Engineer: An exposed loop leucine, touched by several antibody side chains at once, marks this site on the target, a DUF2255 family protein from Agrococcus.

The target sequence is: MTWQPDELAAVHGAKELEIITSRADGSLRKPVPIWHAAVDGELYVRSAYGPDSAWYRRTADAAFAHIKAGGVSADVTAEHLDEDDTVHDAIDAAMREKYGAWPESLATIVSPESRRVTLRLTPGI

The starting antibody Fv is: VH: QVQLQQSGAELVKPGASVKISCKASGYDFETFYMNWVKQRPGKGLEWIGQIVLYVKYTNYNGKFKGKATLTADKSSSTAYMQFSSLTSEDSAVYFCARSNNLPRKLTYYWGQGTTLTVSS VL: DIQMTQTTSSLSASLGDRVSISCRASQDIKKFLNWYQQKPDGTVKLLIHYASNLHSGVPSRFSGSGFGTDYSLTITNLEQEDIATYFCQQSRISPWTFGAGTKLEIK

Predicted structure:
Amino acid sequence: MTWQPDELAAVHGAKELEIITSRADGSLRKPVPIWHAAVDGELYVRSAYGPDSAWYRRTADAAFAHIKAGGVSADVTAEHLDEDDTVHDAIDAAMREKYGAWPESLATIVSPESRRVTLRLTPGI
Amino acid sequence: QVQLQQSGAELVKPGASVKISCKASGYDFETFYMNWVKQRPGKGLEWIGQIVLYVKYTNYNGKFKGKATLTADKSSSTAYMQFSSLTSEDSAVYFCARSNNLPRKLTYYWGQGTTLTVSS
Amino acid sequence: DIQMTQTTSSLSASLGDRVSISCRASQDIKKFLNWYQQKPDGTVKLLIHYASNLHSGVPSRFSGSGFGTDYSLTITNLEQEDIATYFCQQSRISPWTFGAGTKLEIK
């Protein structure tokens, strides 16, 4: 599945994305606010706190989560983006454009280390 | 442990509305998905939609948008499905089914079913 | 919508037999395929999820296999309690669609 353009525009326009992961029994966990950007019809998120961040680890391991942003609520599948993927430059640029008002947090999210903890989120079924 | 108790059989006239309930127990009601499924003889099973209160999310089969409305009440741990503008094609057994969103570790618990008969 | 086809509508077998029930998807569903059992009294339970994962509490004589568009449920050593209708369901693309079911009868 791919994002509808108006849907993705609404998601991108939100300052934060709430990511909701599941417990082992399948119950939903508390939402966690994170940063995100849309690039070329795809949605990307990164962990500012590296691979040990709980939301990142859980989303990557389960390959899915629920998200809410910009009035959009969706179940998504998650794919790890290889750190050498050329799209990272465009993700960095989109993050700088979107989050320029918060330079300390932005510096973390566009760091080379953040490329290793990047997920592409696709609308689930 | 997990139990889903559905409301009783309904006999209604064409054009009416009906609201079917599914009372849940044995788990944290708002953090799991509740699904609704239609079963007609010879037509198989059709997924109607799902609701999860914790994130205020509903997802409908497009075939049932405008026909079915899914709601839930946290305080009574009860999910509801309301149908409008009933026709004879809506005569079926309707199930609620609790699920999680873990496709590789999927867990389903089904209610006993509610028979709806639409007859003039 | 993804069409799910169970070409066999009913199946007759003897106690102790091995049977297989087929399910075909109209497109690749990447093993997002469940099997359900509906007893004659109408009760429904999950048997298999993700094509081959046995749900907790389901006897090991049930198994599932397949990938892509072609899936099957196998029941070995048939018992009287296995009289039921068996449905497949895809969970890859909403709406989640079901096969028409295969009714198993024991001679």

How do they meet?

Analyst: None of these binders has been made or assayed, so every structure and binding effect is a prediction. The leucine is L28. Heavy-chain loops cover it, its neighbours, and a strand surface bearing F64, H66 and D75. Binder residues are marked HC or LC for heavy or light chain, and unmarked residues are the target's. Numbering is sequential along each chain.

Engineer: Each variant is compared with the best design so far, the parent sequence. What does HC Y54→D do? The tyrosine rests against L28.

Analyst: Computed binding goes down sharply, and the complex has no reliable predicted arrangement. Replacing an aromatic ring with a short, charged side chain probably leaves the hydrophobic leucine without a suitable partner.

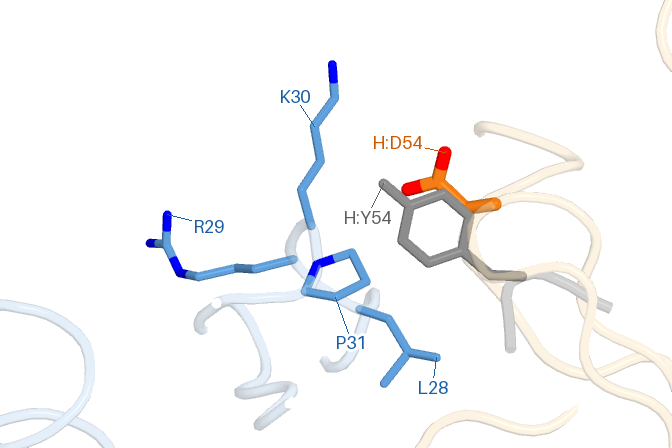
HC Y54→D near L28 and K30, with the old side chain gray, the new one orange and target residues blue. Each close-up shows one of several predicted models, with close polar atoms joined by dashes; only those that persist from model to model count as bonds in the text.

Engineer: HC L102 touches S22 and F64. What about HC L102→F?

Analyst: The swap is predicted to be harmless but no help, so the parent sequence stays. Phenylalanine keeps S22 and trades F64 for A62, while LC W96 loses I125. The ring seems to redistribute contacts without a net gain.

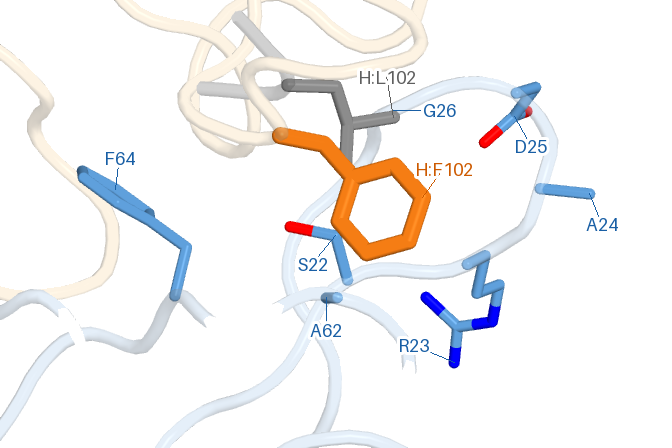
HC L102→F with target S22, A62 and F64.

Engineer: And HC Y57→H, where the tyrosine lies across H66, S73 and D75?

Analyst: It comes out level in the prediction and is not kept. Histidine touches only S73, and its neighbours readjust. HC Y33 gains L28 and a hydrogen bond to H66, and HC V52 reaches H66, while HC V55 loses L28 and H66, and HC F32 loses D25. These gains and losses may cancel.

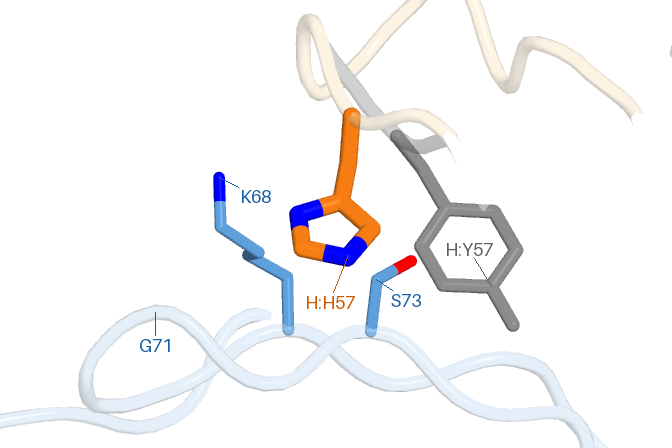
HC Y57→H near target K68 and S73, with the old binder overlaid on the new pose.

Engineer: HC N101 touches F64 and hydrogen-bonds to D75. How does HC N101→W fare?

Analyst: This variant comes out behind in the prediction. Tryptophan keeps a bond to D75 and spreads over S22, L28, F64, A65 and H66, with backbone hydrogen bonds to S22 and G26. HC L102 loses S22. The richer contacts don't explain the decline, though fitting such a large ring may strain the loop.

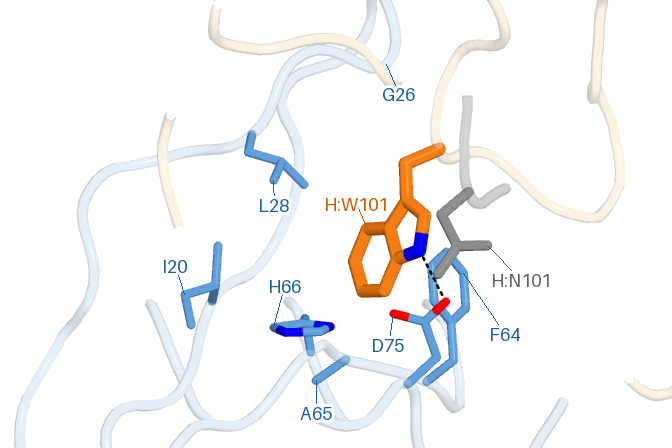
HC N101→W among target L28, F64, H66 and D75.

Engineer: HC Y33 also sits against D75 and hydrogen-bonds to it. What happens with HC Y33→D?

Analyst: It is predicted to be very harmful, and no dependable binding geometry emerges. A likely reason is that aspartate removes both the ring and its hydrogen-bond donor while bringing negative charge toward the acidic D75.

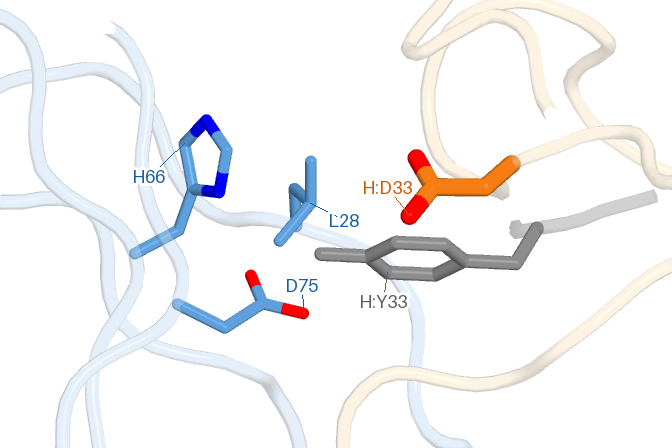
HC Y33→D with target L28, H66 and D75.

Engineer: HC V52 only grazes L28. What does HC V52→I give?

Analyst: Computed binding goes down. Isoleucine does settle against L28, so the contacts alone don't account for it. Perhaps the extra methyl group crowds the other side chains gathered around that leucine.

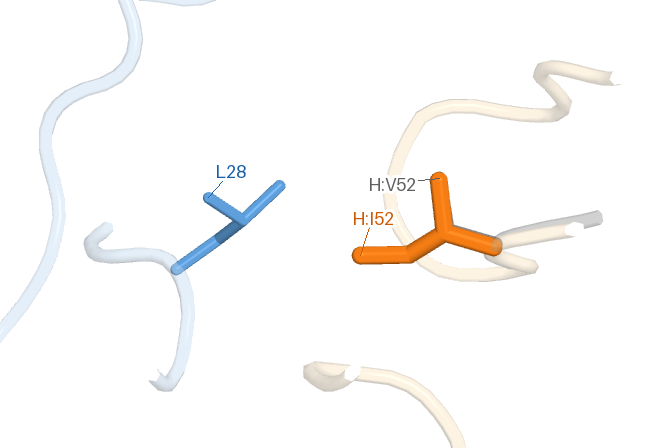
HC V52→I beside target L28.

Engineer: What about HC T31→L? The threonine touches S27 and L28, and its backbone hydrogen-bonds to the backbone of L28.

Analyst: That variant comes out ahead in the prediction and becomes the parent sequence. Leucine keeps the backbone bond and the S27 contact, though it no longer packs against L28. No new contact explains the gain. A medium-sized nonpolar side chain may simply sit more comfortably along this loop.

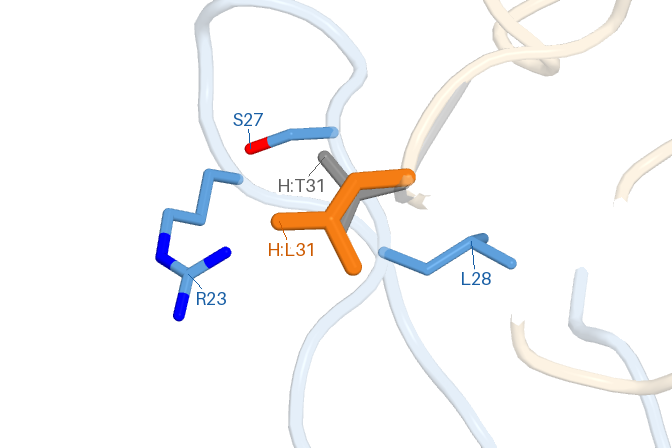
HC T31→L alongside target R23, S27 and L28.

Engineer: With HC L31 carried forward, how does HC Y57→R do? That is the tyrosine over H66, S73 and D75.

Analyst: Computed binding falls steeply. Arginine touches H66 and A74 and hydrogen-bonds to the S73 backbone, but forms no salt bridge with D75. Since histidine is tolerated here, this strand surface may prefer a flat aromatic ring to a long, flexible cation.

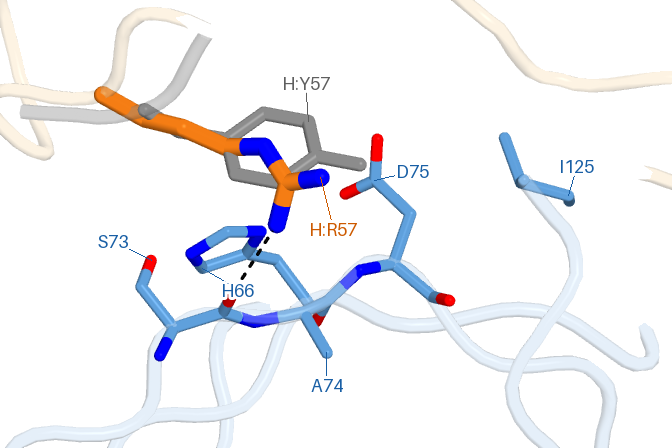
HC Y57→R with target H66, S73, A74 and D75.

Engineer: HC V55 nestles among I20, L28 and H66. Does HC V55→I change anything?

Analyst: Computed binding holds steady, and valine stays. Isoleucine touches the same residues and shows a backbone hydrogen bond to K68, which valine also makes in the starting design. Either branched side chain appears to cover this largely hydrophobic patch adequately.

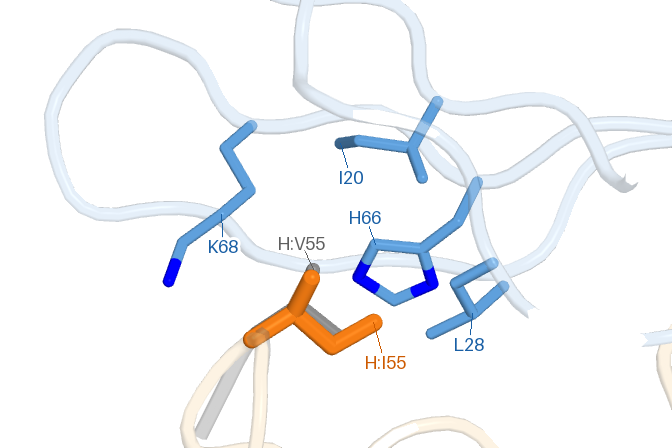
HC V55→I amid target I20, L28, H66 and K68.

Engineer: HC F32 lies along D25, G26 and S27. What comes of HC F32→T?

Analyst: It is predicted to be harmless, without earning a place in the parent sequence. Threonine only brushes S27, but HC R98 gains a hydrogen bond to the D25 backbone. That bond may make up for the lost ring.

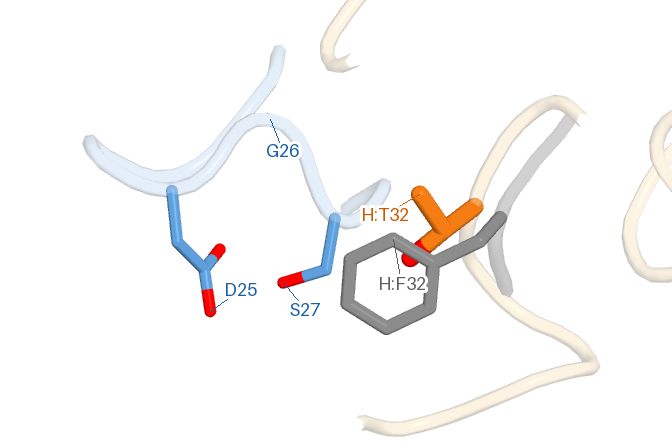
HC F32→T next to target D25, G26 and S27.

Engineer: Back at the asparagine that meets F64 and D75, what about HC N101→Y?

Analyst: The swap is predicted to be harmful. Tyrosine touches L28, F64, A65 and D75, hydrogen-bonding to D75 and the A65 backbone, while HC Y54 loses a contact with K30. Both aromatics at this position cost a neighbour a contact, suggesting that bulk here disturbs the surrounding fit.

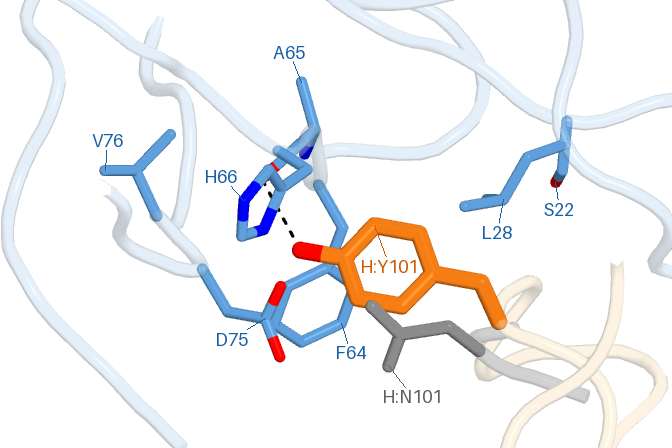
HC N101→Y among target L28, F64, A65 and D75.

Engineer: HC N100 rests on G26. How does HC N100→H compare?

Analyst: Computed binding is essentially unchanged, so the parent sequence stands. Histidine rests on G26 too. Glycine offers only backbone, and the ring apparently finds nothing more to engage.

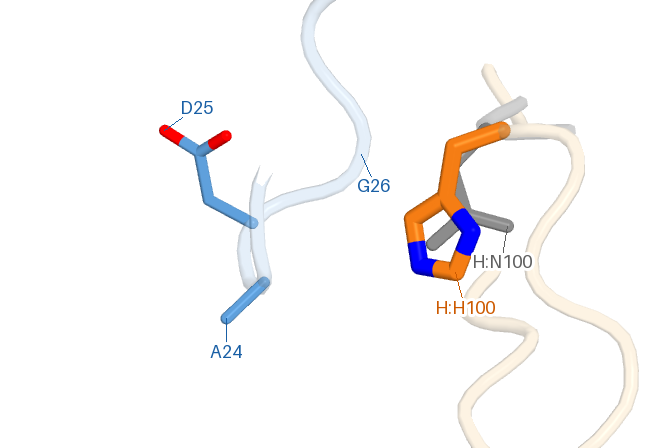
HC N100→H near target A24, D25 and G26.

Engineer: And HC L31→W? The leucine touches S27 and shares that backbone bond with L28.

Analyst: This variant comes out far behind in the prediction, with no trustworthy placement on the target. Tryptophan may be too large to let the two backbones pair, so size seems to matter here as well as hydrophobicity.

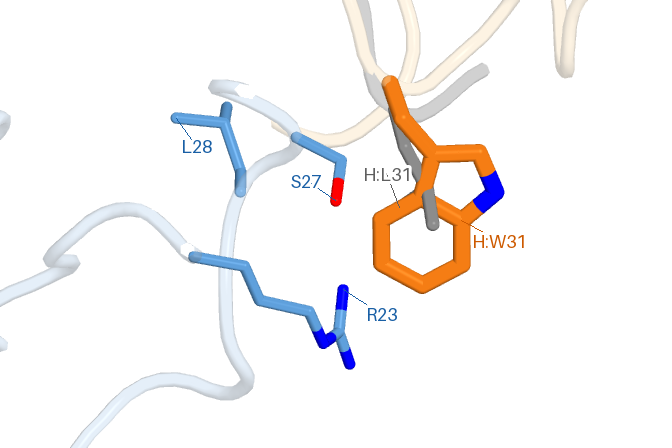
HC L31→W with target R23, S27 and L28.

Engineer: HC K105 has no consistent contact with the target. What does HC K105→L do?

Analyst: It is neutral in the prediction and is not carried forward. Leucine finds no lasting contact either, which probably explains why removing the charge matters so little.

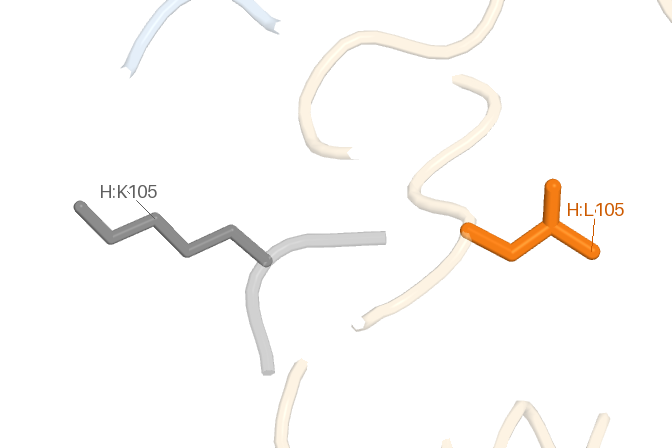
HC K105→L with the old binder overlaid on the new pose and no target residue near enough to draw.

Engineer: What about HC N100→T, again at the asparagine on G26?

Analyst: Computed binding goes up, and the swap joins the parent sequence. Threonine still touches just G26, so the contacts leave the gain unexplained. Unlike asparagine or histidine, it branches close to the backbone, which might steady the loop or fit more snugly against glycine.

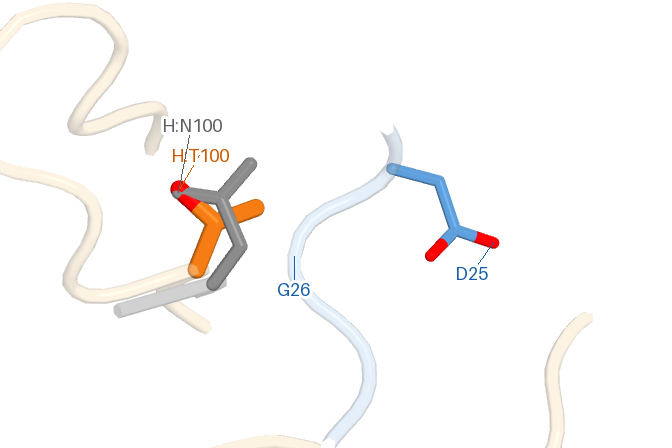
HC N100→T beside target D25 and G26.

Engineer: Which design is best overall?

Analyst: The one carrying HC T31→L + HC N100→T, which comes out far ahead of the start in the prediction.

Its sequence is: VH: QVQLQQSGAELVKPGASVKISCKASGYDFELFYMNWVKQRPGKGLEWIGQIVLYVKYTNYNGKFKGKATLTADKSSSTAYMQFSSLTSEDSAVYFCARSTNLPRKLTYYWGQGTTLTVSS VL: DIQMTQTTSSLSASLGDRVSISCRASQDIKKFLNWYQQKPDGTVKLLIHYASNLHSGVPSRFSGSGFGTDYSLTITNLEQEDIATYFCQQSRISPWTFGAGTKLEIK

Its interface is confidently modelled. The first two HC binding loops keep most of their starting contacts. In the third, HC T100 and HC L102 meet G26, HC L102 also touches S22, HC P103 lies on F64, and HC R104 hydrogen-bonds to the D61 backbone. LC I93 touches M1.

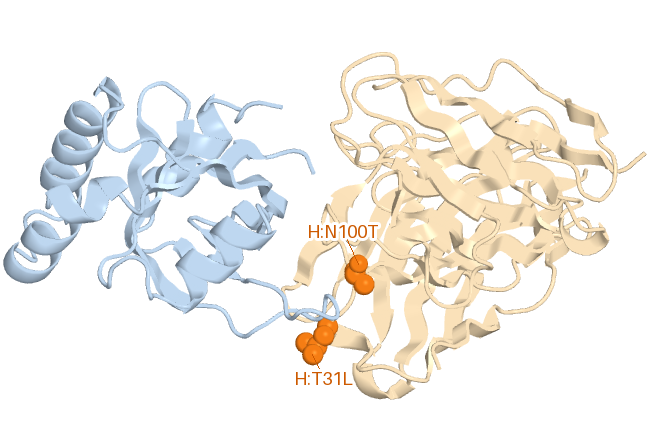
The whole final complex, with the target pale blue, the binder pale orange and side chains that differ from the start as orange spheres.

Engineer: So what does this target want from a binder?

Analyst: The predictions favor a heavy chain that fits closely along the loop from D25 to L28 and covers the adjoining strands. Along the loop, they favor leucine at HC 31, with its backbone paired to L28, and compact threonine at HC 100 against G26. They also favor tyrosine at HC 33 to bond with D75, tyrosine at HC 54 over L28, valine or isoleucine at HC 55, and a tyrosine or histidine ring at HC 57. HC 32, 102 and 105 each tolerate the swap tried.

They disfavor aspartate at HC 33 or 54, arginine at HC 57, tryptophan at HC 31, isoleucine at HC 52 and large aromatics at HC 101. Around L28, a bigger side chain can touch more of the target and still lower computed binding.